Client: What surface of the target does this minibinder cover? The target is a TipAS antibiotic-recognition domain-containing protein from Bacillota.

Its sequence is: MPAYDESYLDGMITKTRYLFKLIGRNCSDPFSAIADYMKSDYRKYMDMGNPMYLNKTPKQIMEELDIRIQNDSEINEKYDEFILEWMADIYVYMQWKYDLSSAEIIEKTTPESLYQKYYPLHETSIENGVRKLLSM

The starting binder is: NNNGGGILSEAEAEQKIEELYVEYKKNAVRVIEEGEGVLSDEKILEVVDLLSEIFEAQAEEVLAQV

Folding the sequences together gives this model.
Amino acid sequence: MPAYDESYLDGMITKTRYLFKLIGRNCSDPFSAIADYMKSDYRKYMDMGNPMYLNKTPKQIMEELDIRIQNDSEINEKYDEFILEWMADIYVYMQWKYDLSSAEIIEKTTPESLYQKYYPLHETSIENGVRKLLSM
Amino acid sequence: NNNGGGILSEAEAEQKIEELYVEYKKNAVRVIEEGEGVLSDEKILEVVDLLSEIFEAQAEEVLAQV
Repeated sequence: MPAYDESYLDGMITKTRYLFKLIGRNCSDPFSAIADYMKSDYRKYMDMGNPMYLNKTPKQIMEELDIRIQNDSEINEKYDEFILEWMADIYVYMQWKYDLSSAEIIEKTTPESLYQKYYPLHETSIENGVRKLLSM
Repeated sequence: NNNGGGILSEAEAEQKIEELYVEYKKNAVRVIEEGEGVLSDEKILEVVDLLSEIFEAQAEEVLAQV
């Protein structure tokens, strides 16, 4: 049973995609920052689908993670943003479809391990990729 | 029928807040999707944060009518 009404899913996906790209652009260890985000109190409330908690902005999240916009080209070019977006889709779908907490998800599927699985896992649907990840 | 001046039930307030959230979501999504590659990340974050502040203020006004 999904964690919340599907109508909230689009906003959650867009926000998480952009957040992961912001982290990759501005953080030398984006995998640690993504894990911290997934274990955070604000993610805990967002997983419950409350409209007021779904209102956390990427700016607010970056501030709570203590990540500044740095415009550092070395950091910005290290990680593939298409892969980071795909990771966001996987995590949000997994959380929403199977009513899992983001903290549980990150313990099972770490950001670094997911990043490395992009090829060939991205060639299947998000739903099929999530099912394969959960079966491991 | 002046919903802005009347006392709202909890159910009516919840529906109005959901409608406000849907509108905020649409605008925030548009800013992110259309702004990337055109606006700086700082500007996108400022605009999305402002949209969130507007939504929060509107939601608080609705709750005050319960």

Consultant: Two binder helices and their connecting loop cover a mostly helical surface, running from the target's Tyr8, Leu54 and Asn55 across to its Tyr18, Leu22 and positively charged Lys21 and Arg25. All structures and binding effects here are computed, and only experiments could confirm them. Each mutant is compared with the template, meaning the best design so far.

Client: What happens to the binder with p.Glu36Leu and p.Glu42Met?

Consultant: It is predicted to bind far more weakly, with no reliable placement on the target. In the template, loop residue Glu36 rests on target Tyr18 and forms salt bridges with Lys21 and Arg25, while binder Glu42 has no steady contact. Losing those bridges is a plausible cause, though the edits are not separated.

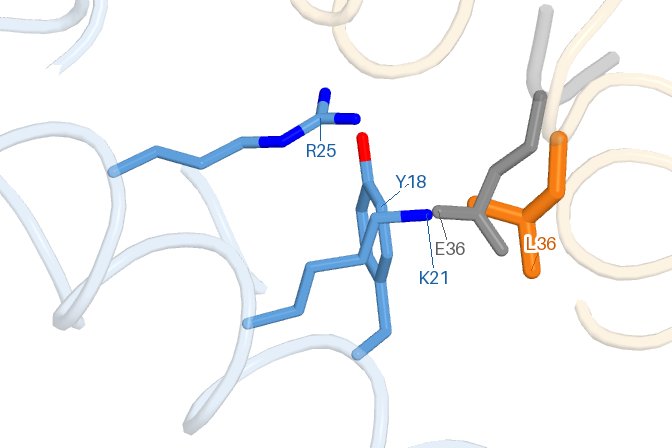
The p.Glu36Leu edit beside target Tyr18, Lys21 and Arg25, with the old side chain gray, the new one orange and target residues blue. These views use one predicted model apiece and draw its polar contacts as dashes; the text follows the consensus of the predictions, so the two can differ.

Client: How does p.Ser52Tyr fare?

Consultant: This mutant is expected to be a weaker binder. Ser52, in the binder's second helix, hydrogen bonds to both the backbone and side chain of target Asn55. Tyrosine instead lies against Asn55 and Thr57, and binder Val48, Phe55 and Glu56 lose contacts with those residues. The ring probably crowds a spot suited to a small polar group.

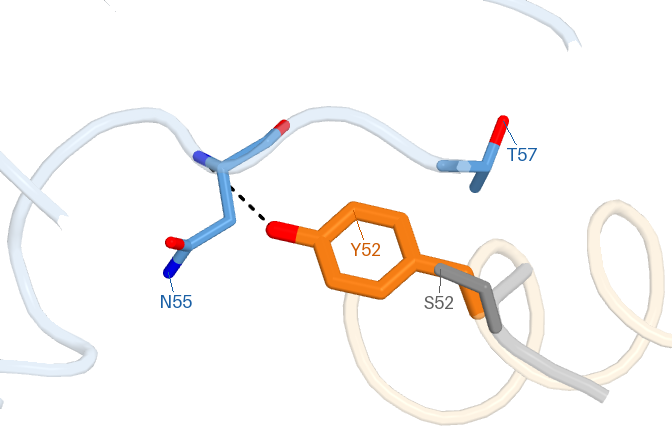
The p.Ser52Tyr edit with target Asn55 and Thr57.

Client: And p.Tyr21Leu together with p.Asp49Glu?

Consultant: The pair is predicted to be severely damaging, and no dependable complex emerges. Tyr21, in the binder's first helix, sits against target Tyr8 and Leu54. Asp49, in the second, hydrogen bonds to target Thr57 and touches Lys59. Removing the ring or lengthening the acid could each disturb the fit, so neither can be singled out.

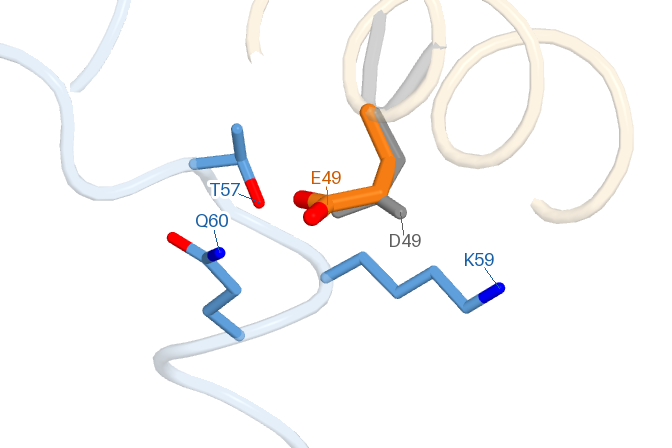
The p.Asp49Glu edit, laid onto the template's pose, near target Thr57, Lys59 and Gln60.

Client: What about p.Leu45Phe?

Consultant: It is predicted to bind much more weakly. Leu45, in the binder's second helix, nestles among target Leu22, Pro58, Lys59 and Ile69. With phenylalanine, the binder's position becomes uncertain. Both side chains are hydrophobic, which suggests that a broad, rigid ring is the wrong shape for this pocket.

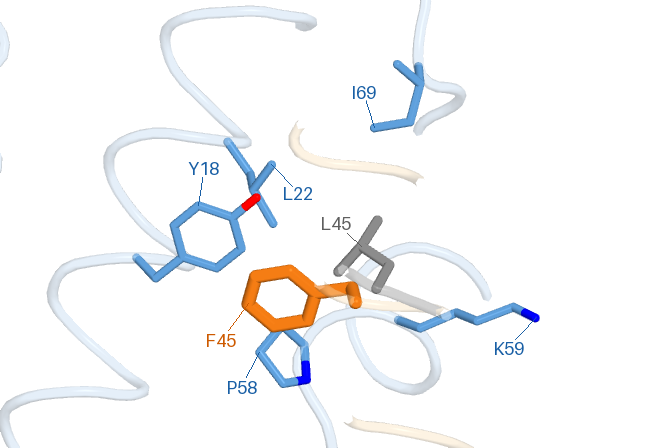
The p.Leu45Phe edit, overlaid on the template's pose, among target Tyr18, Leu22, Pro58, Lys59 and Ile69.

Client: And p.Leu45His at the same position?

Consultant: That is also predicted to be highly damaging, again without a convincing bound arrangement. Histidine brings a polar ring into largely nonpolar surroundings. Taken together, the two mutants suggest that the pocket prefers leucine's branched aliphatic shape.

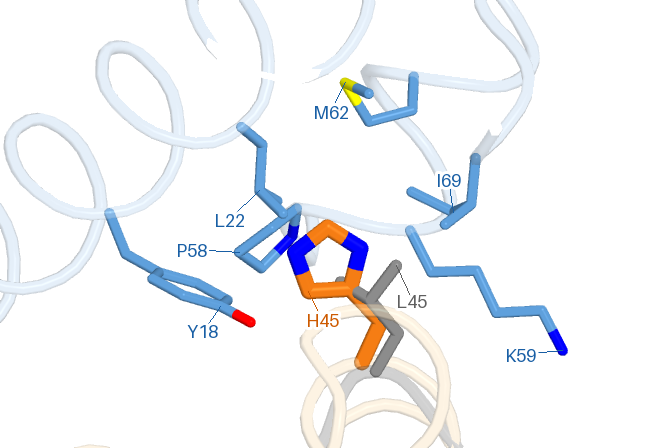
The p.Leu45His edit, overlaid on the template's pose, among target Tyr18, Leu22, Pro58, Lys59, Met62 and Ile69.

Client: What do p.Glu18His and p.Tyr21Phe do?

Consultant: This mutant is predicted to bind far more tightly, and it becomes the template. Both edits lie in the first helix. Where Glu18 only grazes target Tyr8, His18 hydrogen bonds to it and packs against both Tyr8 and Asp5. Phe21 keeps the contacts with target Tyr8 and Leu54 and adds Pro51 and Asn55. Elsewhere, binder Val22, Asp49 and Phe55 gain packing against target Tyr8, Thr57 and Pro51, respectively. Removing an acid near Asp5 may help, as may shedding a hydroxyl in a nonpolar patch, but the credit belongs to the pair.

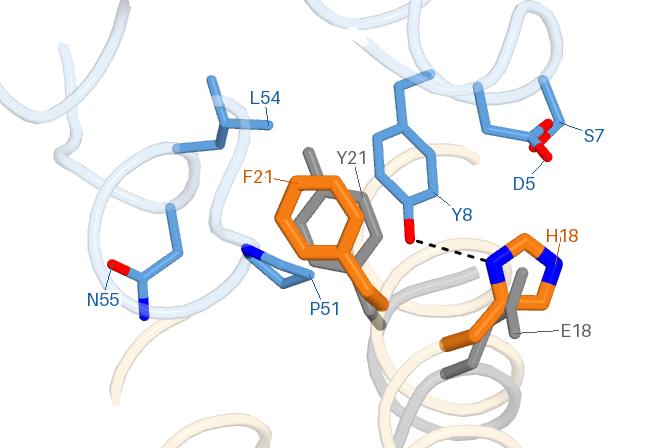
The p.Glu18His and p.Tyr21Phe edits with target Asp5, Tyr8, Pro51, Leu54 and Asn55.

Client: On that template, what is the effect of p.Glu36Ile?

Consultant: The result is expected to be a much weaker binder, and it has no well-defined docking. Isoleucine cannot replace the loop glutamate's salt bridges to target Lys21 and Arg25. Because this edit stands alone, it points more directly to a need for the acid, despite the like charge of target Glu85 nearby.

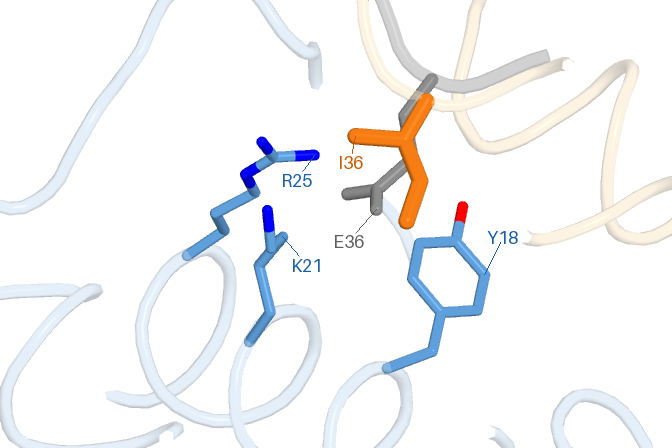
The p.Glu36Ile edit beside target Tyr18, Lys21 and Arg25.

Client: How about p.Phe21Met with p.Ile32Asn?

Consultant: Together they are predicted to be very damaging, leaving no trustworthy pose. Methionine puts a flexible chain where the ring meets target Tyr8, Pro51, Leu54 and Asn55. Further along the first helix, asparagine puts a polar amide where Ile32 covers target Thr14 and Tyr18. Either or both could weaken hydrophobic packing.

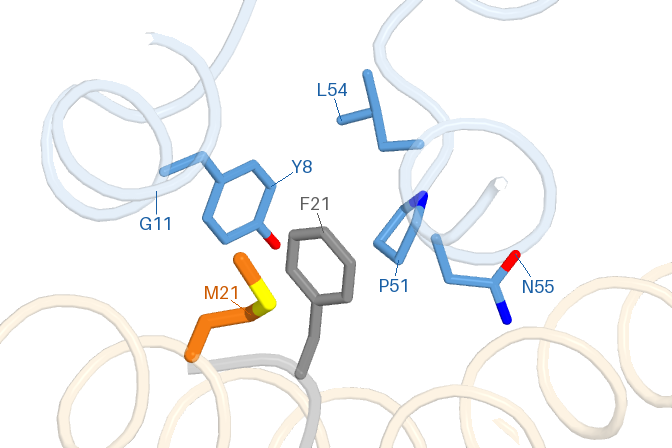
The p.Phe21Met edit, placed on the template's pose, with target Tyr8, Gly11, Pro51, Leu54 and Asn55.

Client: What does p.Phe55Tyr give?

Consultant: The mutant is predicted to bind far more weakly. Phe55, in the binder's second helix, contacts target Pro51, Met52 and Asn55. Tyrosine keeps only Asn55, and binder His18 loses its contact with target Asp5. The added hydroxyl may be hard to accommodate, since it needs both room and a hydrogen-bond partner.

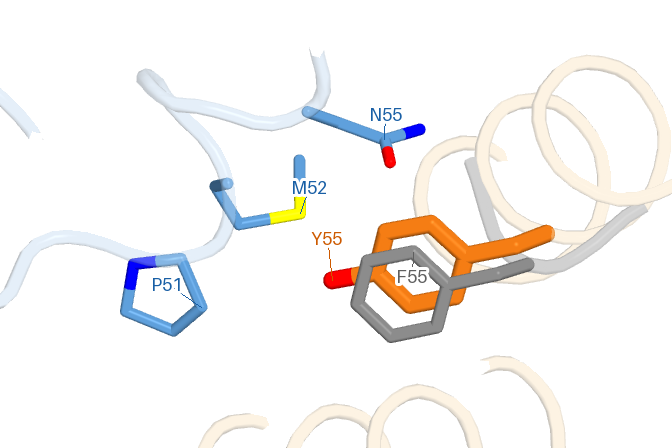
The p.Phe55Tyr edit with target Pro51, Met52 and Asn55.

Client: And p.Glu42Asp?

Consultant: This edit is predicted to be advantageous and joins the template. Glu42, in the binder's second helix, leans on target Ile69 in the outgoing template, whereas the shorter aspartate keeps the charge and hardly reaches it. The contacts do not explain the gain.

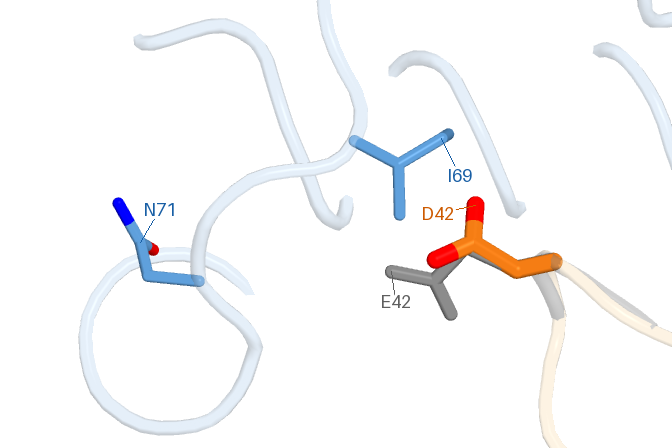
The p.Glu42Asp edit near target Ile69 and Asn71.

Client: What comes of combining p.Val22Glu and p.Asp41Glu?

Consultant: That mutant is expected to be a far weaker binder, and its placement is unresolved. Val22, in the first helix, lies against target Tyr8, where a charge may be unwelcome. Asp41, in the second, hydrogen bonds to target Tyr18, touches Leu22 and forms a salt bridge with Arg25. A longer acid could misalign that network, but the two effects cannot be told apart.

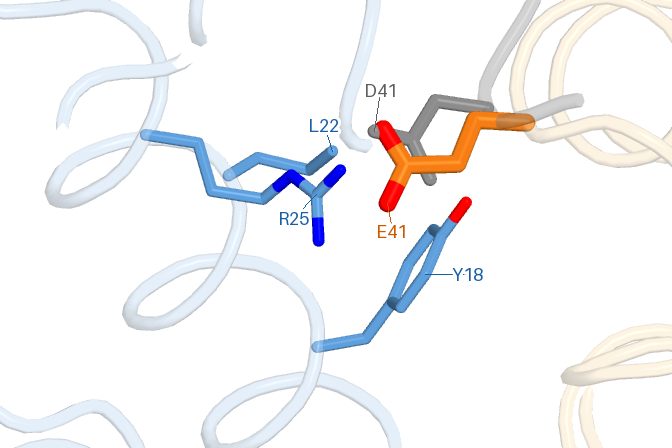
The p.Asp41Glu edit with target Tyr18, Leu22 and Arg25.

Client: How does p.Lys25Leu compare?

Consultant: It is predicted to bind more tightly, and the edit is carried forward. Lys25, in the binder's first helix, rests on target Gly11 but brings its positive charge near target Lys15. Leucine keeps the Gly11 contact and adds Tyr8. Target Lys15 now hydrogen bonds to binder Tyr24 and touches binder Ile32, while binder Leu45 gains target Tyr18. Relief of repulsion and better nonpolar packing probably both contribute.

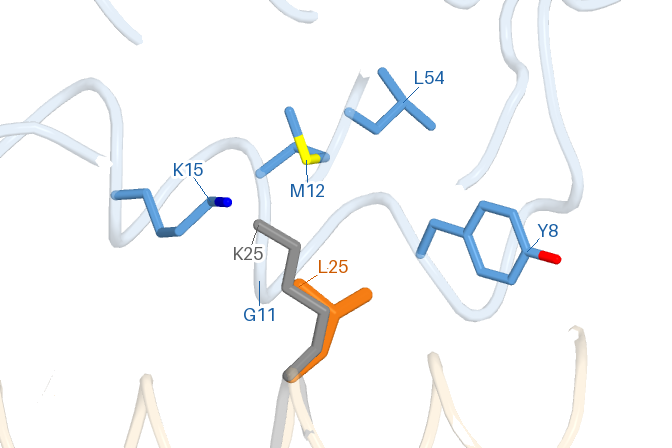
The p.Lys25Leu edit among target Tyr8, Gly11, Met12, Lys15 and Leu54.

Client: What about p.Phe21Leu?

Consultant: It is predicted to be tolerated, with binding about the same, so the template keeps Phe21. Leucine reaches the same target residues, Tyr8, Pro51, Leu54 and Asn55, while binder Tyr24 trades its hydrogen bond to target Lys15 for one to the Asn55 backbone. An aromatic ring therefore seems unnecessary here. That casts suspicion on p.Asp49Glu in the earlier pair containing Leu21, although the template there is different.

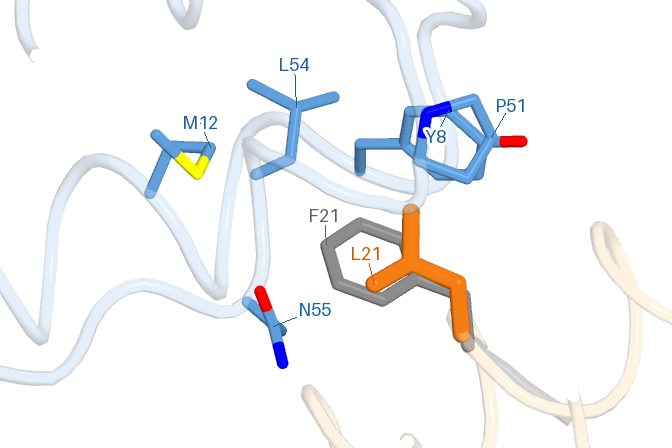
The p.Phe21Leu edit with target Tyr8, Met12, Pro51, Leu54 and Asn55.

Client: And p.Phe21Ser?

Consultant: This one is predicted to bind much more weakly. Serine still touches target Tyr8 and makes a hydrogen bond to Asn55, but gives up Pro51 and Leu54. Binder Leu25 loses target Gly11, and binder Tyr24 and Ile32 lose target Lys15, though Tyr24 gains a bond to the Asn55 backbone. New hydrogen bonds apparently cannot make up for the missing hydrophobic bulk.

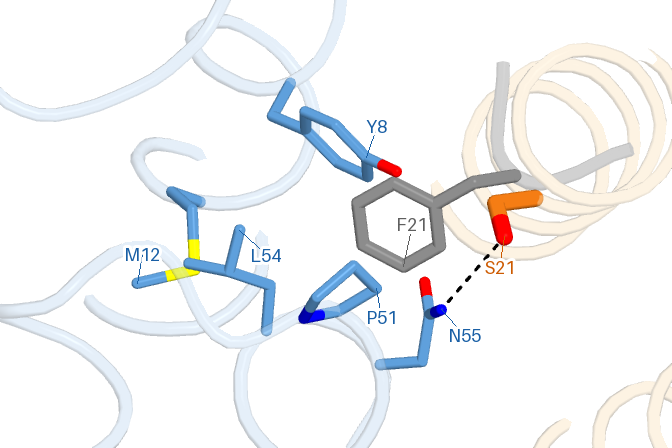
The p.Phe21Ser edit with target Tyr8, Met12, Pro51, Leu54 and Asn55.

Client: What happens with p.Phe55Met and p.Glu56Val?

Consultant: The mutant is expected to be a comparable binder, and the template stays. In the second helix, Met55 keeps target Asn55 but loses Pro51 and Met52. Val56 only brushes Met52 and Asn55, without glutamate's hydrogen bond to the latter. Binder Ser52 shifts its bonding from the Asn55 side chain to the backbone, and binder Leu45 loses target Tyr18. Since Tyr55 also loses Pro51 and Met52, its penalty more likely reflects the hydroxyl than that lost packing, unless Val56 compensates here.

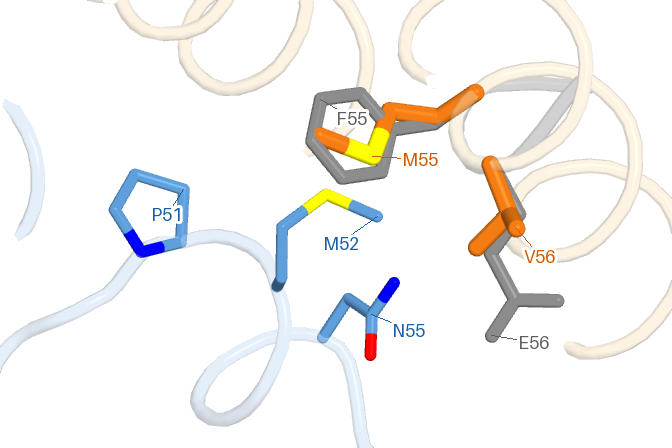
The p.Phe55Met and p.Glu56Val edits with target Pro51, Met52 and Asn55.

Client: And p.Tyr24Asn with p.Ile44Val?

Consultant: These are predicted to be tolerated, with little change, and neither is kept. Tyr24, in the first helix, hydrogen bonds to target Lys15 and Asn55, whereas Asn24 scarcely meets Asn55. In the second helix, Val44 preserves isoleucine's contact with target Tyr18. Binder Ser52 gains a bond to the Asn55 backbone, and binder Val48 loses target Thr57. The bonds made by Tyr24 appear dispensable, at least in this combination.

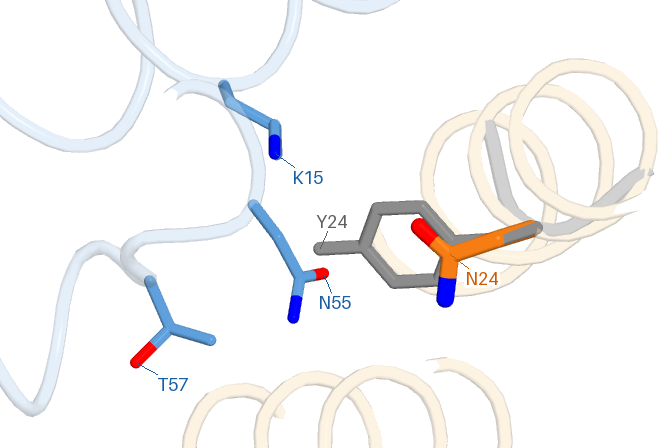
The p.Tyr24Asn edit near target Lys15, Asn55 and Thr57.

Client: Which design ranks best overall?

Consultant: It is the template carrying p.Glu18His, p.Tyr21Phe, p.Lys25Leu and p.Glu42Asp, which is predicted to bind far more tightly than the start, with a confidently modelled interface.

Its sequence is: NNNGGGILSEAEAEQKIHELFVEYLKNAVRVIEEGEGVLSDDKILEVVDLLSEIFEAQAEEVLAQV

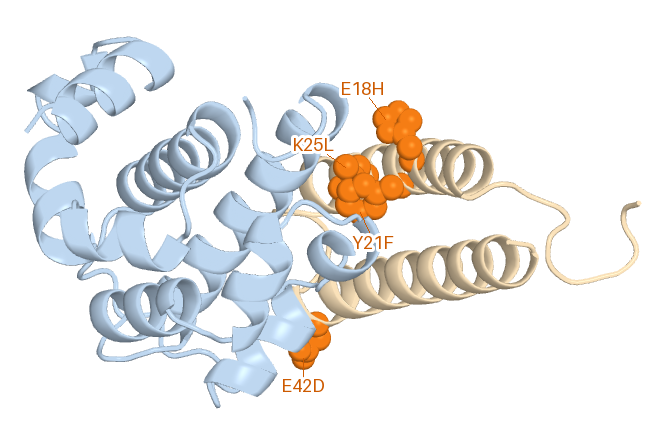
The whole final complex, with the target pale blue, the binder pale orange and side chains that differ from the start as orange spheres.

Client: So what does this target want from a binder?

Consultant: Around target Tyr8, the predictions favor a sizeable hydrophobic residue at binder position 21, either phenylalanine or leucine, and leucine at 25. His18 accompanies them, though its own contribution is not isolated. Toward target Tyr18, Lys21 and Arg25, they favor the acidic Glu36 and, on evidence from paired edits only, keeping Ile32 and Asp41. Along the second helix, they prefer Leu45 in the pocket by target Leu22 and Pro58, the small polar Ser52 against target Asn55, and aspartate at 42 for reasons that remain unclear. Binder positions 24, 44 and 56 look more forgiving.

The predictions argue against rings at binder positions 45 and 52, serine at 21, tyrosine at 55, a nonpolar residue at 36, and a positive charge at 25 facing target Lys15.